The starting design is a 70-residue minibinder with three helices, modelled against the thioredoxin domain of chicken NHL repeat-containing protein 2.

Target sequence: RERDLTVPELSRDLQWLNTEGPISLHKDLCGKVVVLDFFTYCCINCLHLLPDLHELEHQYSDKDGLVIIGVHSAKFPNEKVLDSIKSAVLRYNIVHPVVNDADATLWHELEVSCWPTLVILGPRGNMLFSLVGEGHKEKLFLFTSITLKFYKERGQ

Starting design: MTEAELDARRRRIERRVDEVLDAQIIEPGEFADFLKRNVRRAARSLRSERRLAGFEKFLRDSAERARRRR

A model of the two together, with the target as the first chain:
Amino acid sequence: RERDLTVPELSRDLQWLNTEGPISLHKDLCGKVVVLDFFTYCCINCLHLLPDLHELEHQYSDKDGLVIIGVHSAKFPNEKVLDSIKSAVLRYNIVHPVVNDADATLWHELEVSCWPTLVILGPRGNMLFSLVGEGHKEKLFLFTSITLKFYKERGQ
Amino acid sequence: MTEAELDARRRRIERRVDEVLDAQIIEPGEFADFLKRNVRRAARSLRSERRLAGFEKFLRDSAERARRRR
Repeated sequence: RERDLTVPELSRDLQWLNTEGPISLHKDLCGKVVVLDFFTYCCINCLHLLPDLHELEHQYSDKDGLVIIGVHSAKFPNEKVLDSIKSAVLRYNIVHPVVNDADATLWHELEVSCWPTLVILGPRGNMLFSLVGEGHKEKLFLFTSITLKFYKERGQ
Repeated sequence: MTEAELDARRRRIERRVDEVLDAQIIEPGEFADFLKRNVRRAARSLRSERRLAGFEKFLRDSAERARRRR
């Protein structure tokens, strides 16, 4: 049935913000626990999640093995425009990398169904768990700490 | 509340942990077992009605949001 729970790689043609170039989920993030934040800039519930993500990435850095990636998945066609996404990213002080998944390919491949959704990946791009909707701060922090401990204990 | 009642409540919490986490966990096997074990351990360390009730609410709210699917 479900044999491969590994995240599909993103197209190299996708546009990115807050990074020097496209990030490969499998090559560049190998060895990291990755939080994928599926959002759209017009979504108020997505914006409510940002303070929690900001606190999380302040507590855990790339050296701790945690990387946060915003995956912009437009609800309406006008939300696909990069300049609009960039304006929102600046307005809301999003500092972690953001990819414009304009055709919502990753959204559909991972069967995401609502904004926001967090999908957490392990060091080999393996999908570990997901948190649907806002209001999961305590769970996000508890599960993230346990996840980082799991891989640290195993030398990953 | 008696010690027996607190223990019964802890056991219900532990079963609820597994249910909530099964709805959210994607990676099976060792990771899933480790996550569940550590969350259950956190719940078992709760010594008062107030802390137990807070953990129950945390689990209930999480399960409710997951079901909504928006």

All structures and binding effects described here are computed predictions, not laboratory measurements.

The binder's loop residues I26 and E27 form backbone hydrogen bonds with a target strand around L128. From the binder's second helix, F31, F34 and L35 cover a largely nonpolar target surface that includes F129, F143, I146 and F150. Binder L21, in the first helix, also meets F143, while the third helix passes the target's H136 and K139.

What happens with R70A, at the binder's tip?

The design scores about level with the start, and the mutation is not kept. Neither arginine nor alanine makes a lasting contact with the target.

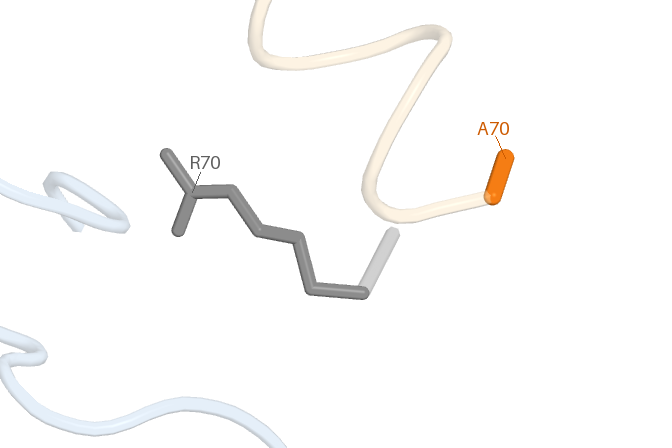
R70A is shown with the old side chain gray and the new one orange; target residues, blue in other close-ups, are too distant to appear. Here and below, any dashes link polar atoms that lie close in one sampled model; the text goes by what most predictions agree on, which may be fewer bonds.

How does F31D, in the second helix, fare?

It scores far below the start and is dropped. F31 lies against the target's L128, F129, T147 and F150, whereas the aspartate variant cannot be placed reliably. Replacing a large ring with a small charged group probably leaves this nonpolar site poorly filled.

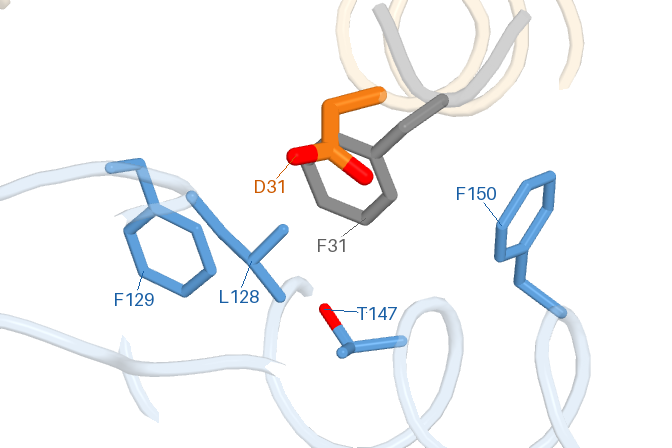
F31D is shown with target L128, F129, T147 and F150.

What does F58M do in the third helix?

This design scores above the start and becomes the current lead. Phenylalanine rests on the target's K139, while methionine reaches both K139 and E138. A flexible side chain may fit these long neighbours better than a rigid ring.

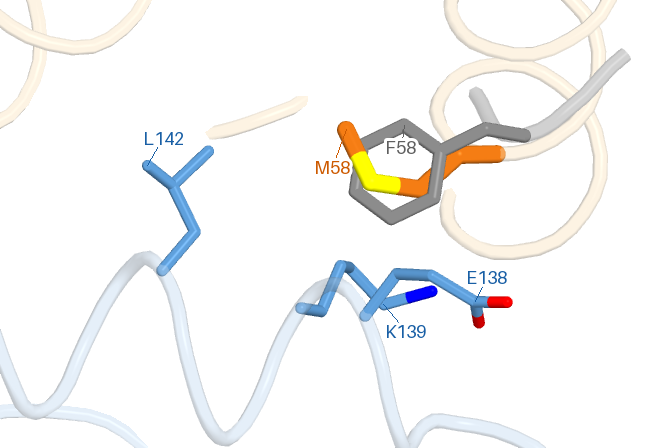
F58M is shown beside target E138, K139 and L142.

What about R65Y, further along that helix?

It scores about the same as the current lead, so R65 stays. The arginine hydrogen-bonds to the backbone of target E134 and leans on H136, while tyrosine only grazes V132 and G133. The arginine's contacts therefore seem to add little overall.

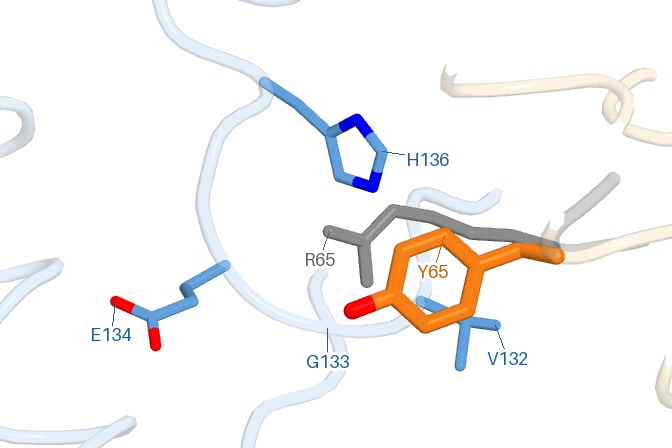
R65Y appears with target V132, G133, E134 and H136.

How do Q24I, I26R and F34N work together?

The design scores far below the current lead and is discarded. No dependable bound arrangement emerges. Previously, Q24 lay against target K139, I26 against L5, M127, L128 and F129, and F34 against I146, K149, F150 and E153. Making two hydrophobic contact residues polar is a plausible cause, though the three effects cannot be separated.

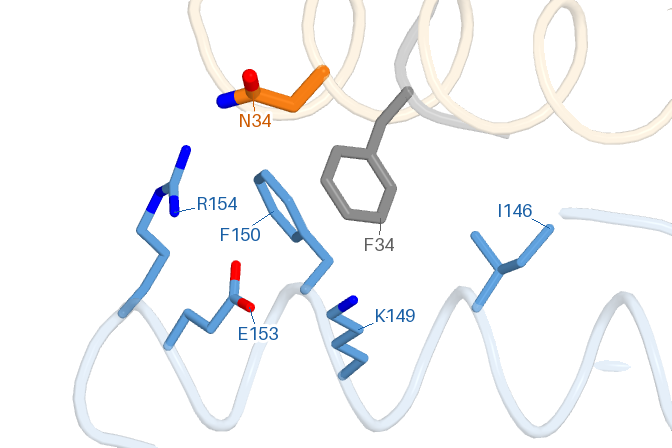
F34N is shown with target I146, K149, F150 and E153.

What comes of introducing two glutamates, Q24E and R65E?

The pair scores above the current lead, and both are carried forward. E24, in the first helix, keeps the backbone hydrogen bond to target S130 and adds a salt bridge to K139. E65 hydrogen-bonds to target H136 in place of the arginine's contacts, while binder E27 loses touch with target N126. Pairing with the lysine's positive charge is a likely benefit, but neither mutation is tested alone.

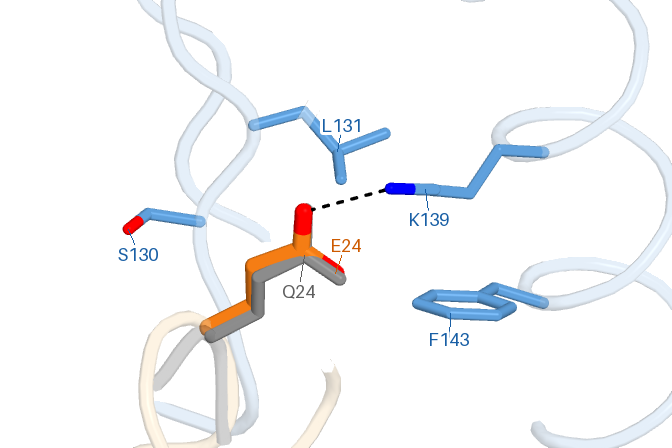
Q24E appears among target S130, L131, K139 and F143.

And V20E, P28R and R37E in combination?

This design scores above the current lead and takes its place. In the loop, R28 lies against target R3, where proline had no stable partner. Position 20 still only brushes target K139, and position 37 stays out of contact. Elsewhere, binder E27 regains its hydrogen bond to target N126, and binder L59 and R69 gain backbone-mediated hydrogen bonds to K139 and S113 respectively. Binder V39 leaves target L142. The gain may come from these scattered adjustments.

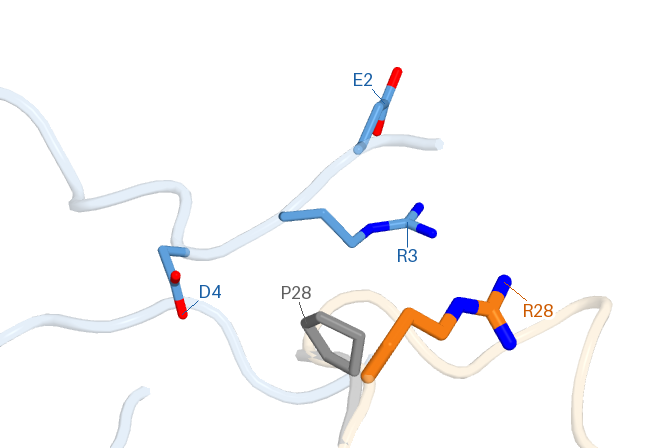
P28R is shown near target E2, R3 and D4.

Where do L21Y and F34I leave the design?

It scores far below the current lead, and neither is kept. Y21 gives up leucine's contact with target F143 and only skims K139. I34 retains F150 but loses the target's I146, K149 and E153. Both positions remain largely hydrophobic, which suggests that size and shape also matter.

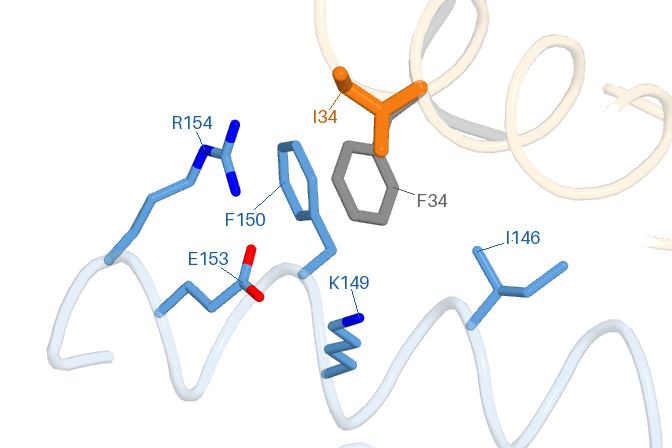
F34I is drawn with target I146, K149, F150 and E153.

What follows from R28Q, E30Y and R41F?

The combination scores far below the current lead and is set aside. Q28 loses target R3, and Y30 trades F150 and the salt bridge to R154 for a faint contact with M127. F41 removes a positive charge near target K149 but hardly reaches F150. The whole binder shifts and its I26 no longer rests on target L128, which may outweigh any relief from repulsion.

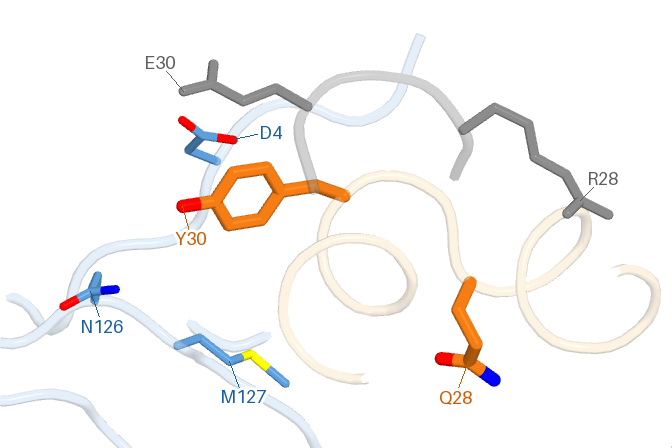
E30Y and R28Q appear with target D4, N126 and M127.

What is the effect of I25H, in the loop?

It scores below the current lead, so isoleucine stays. I25 only brushes the target's L128 and F129, and histidine has no lasting contact. However, its neighbours E24 and I26 lose their backbone hydrogen bonds to target S130 and L128. Isoleucine favors extended backbones, so it may hold this stretch in shape for pairing with the strand.

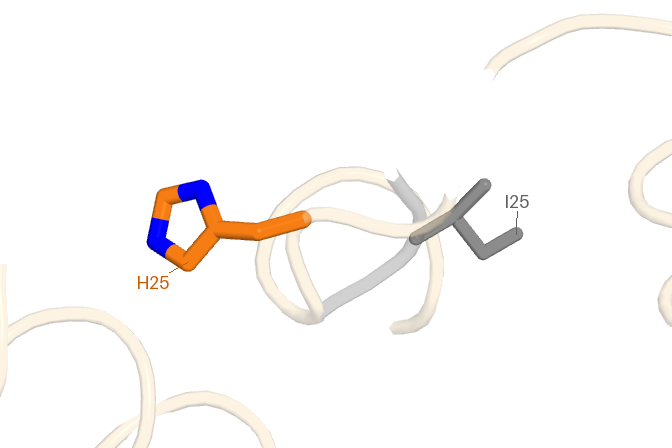
I25H is shown with no target residue near enough to draw.

How does F34Q do on its own?

The design scores below the current lead and is not adopted. Glutamine keeps target F150 but loses I146, K149 and E153. Binder R41 also ceases to sit near the like-charged K149, without rescuing the result. The broad phenylalanine ring apparently suits this face of the target helix better.

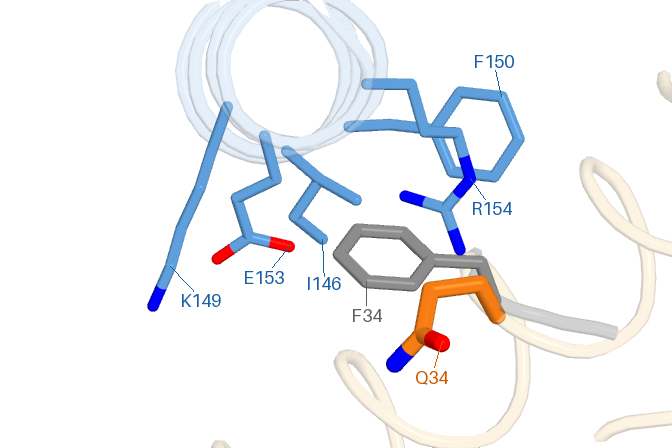
F34Q appears beside target I146, K149, F150 and E153.

What about the neighbouring mutation L35Y?

This scores below the current lead, and leucine is retained. Tyrosine keeps the target's F143 and I146 and adds F129, and other binder residues gain contacts too. Yet binder L21 loses target F143, and binder L59 loses its hydrogen bond to K139. The larger ring may crowd its neighbours, so added contacts need not improve predicted binding.

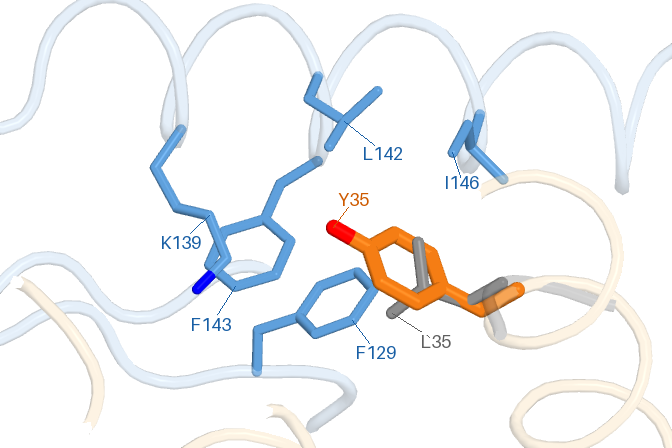
L35Y is shown with target F129, K139, L142, F143 and I146.

How does the design respond to L21S, M58R and R69E?

It scores far below the current lead, and all three are dropped. Each position loses its target partners: F143 for S21, E138 and K139 for R58, and S113, C114 and V132 for E69. The binder also moves on the target, perhaps because its first and third helices lose support together.

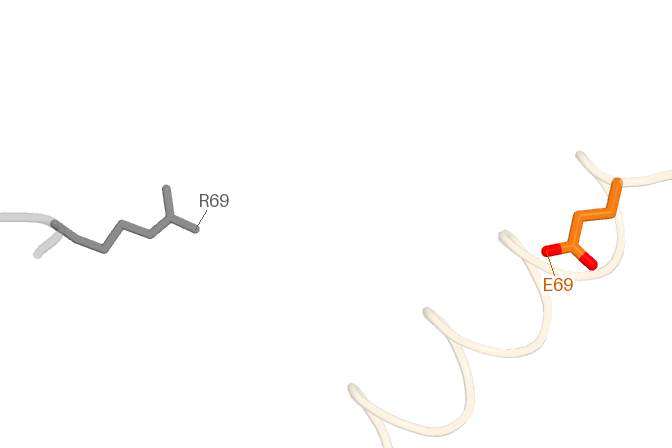
R69E is shown with no target residue within drawing range.

What do E27Q, R28K and E30K bring?

The design scores roughly even with the current lead, which stands. Q27 loses the salt bridge to target R124 but removes a like charge near D4, and it keeps the backbone hydrogen bonds to M127 and L128. K28 loses target R3, and K30 keeps F150 without the salt bridge to R154. These charge effects may be small or may offset one another.

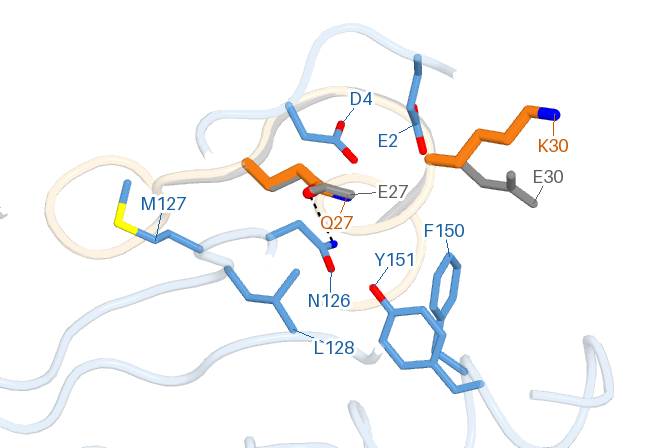
E27Q and E30K appear with target D4, N126, M127, L128 and F150.

What results from F34D, F55L and E65A?

This design scores far below the current lead and is not kept. Its position on the target is uncertain. Before, F34 covered the target helix around F150, F55 met L142, and E65 touched V132 and hydrogen-bonded to H136. Aspartate probably suits the nonpolar surface near target E153 poorly, although the other mutations may contribute.

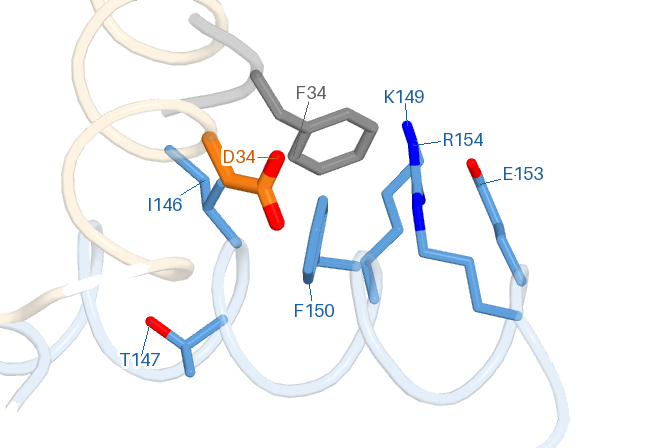
F34D is drawn with target I146, K149, F150 and E153.

How does I26W fare alongside F34I?

The pair scores below the current lead and is left out. W26 keeps the backbone hydrogen bond to target L128 and touches L5, E111 and M127, but no longer nestles against L128 and F129. I34 again holds only target F150. Either loss could explain the result.

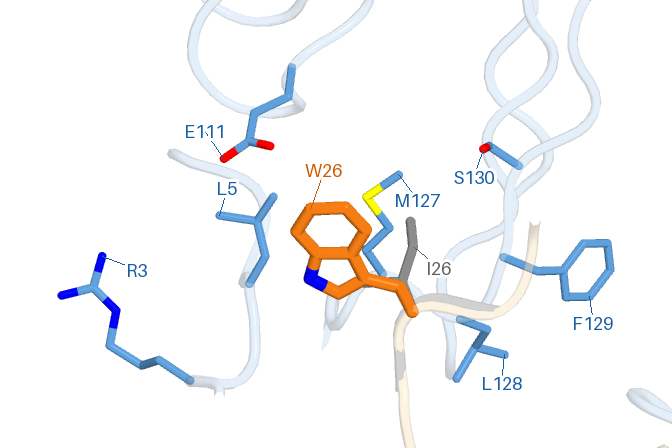
I26W appears among target L5, E111, M127, L128 and F129.

The best design overall carries V20E, Q24E, P28R, R37E, F58M and R65E. It scores far above the start, and its interface is predicted with confidence.

Final design: MTEAELDARRRRIERRVDEELDAEIIERGEFADFLKENVRRAARSLRSERRLAGFEKMLRDSAEEARRRR

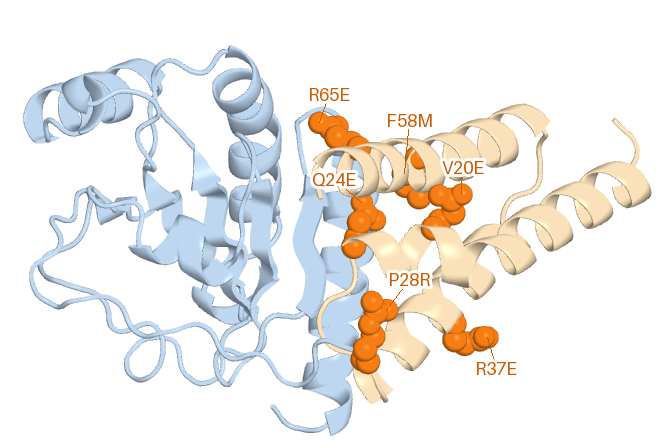
The final complex shows the target in pale blue and the binder in pale orange, with side chains that differ from the start as orange spheres.

For this target, the predictions favor a closely fitted hydrophobic centre. That means phenylalanines at binder positions 31 and 34 around target F150, leucines at 21 and 35 on target F143, and isoleucine at 26 against target L128 and F129. They also favor backbone pairing between binder positions 24, 26 and 27 and the target strand, apparently supported by I25.

Around target K139, the preferred binder residues are a flexible methionine at 58 and a glutamate at 24, the latter tested only together with E65, which meets target H136. Charges at binder positions 27, 28 and 30 appear more adaptable. The predictions argue against aspartate at 31, smaller or polar side chains at 34, tyrosine at 35, and loop changes that break the backbone pairing.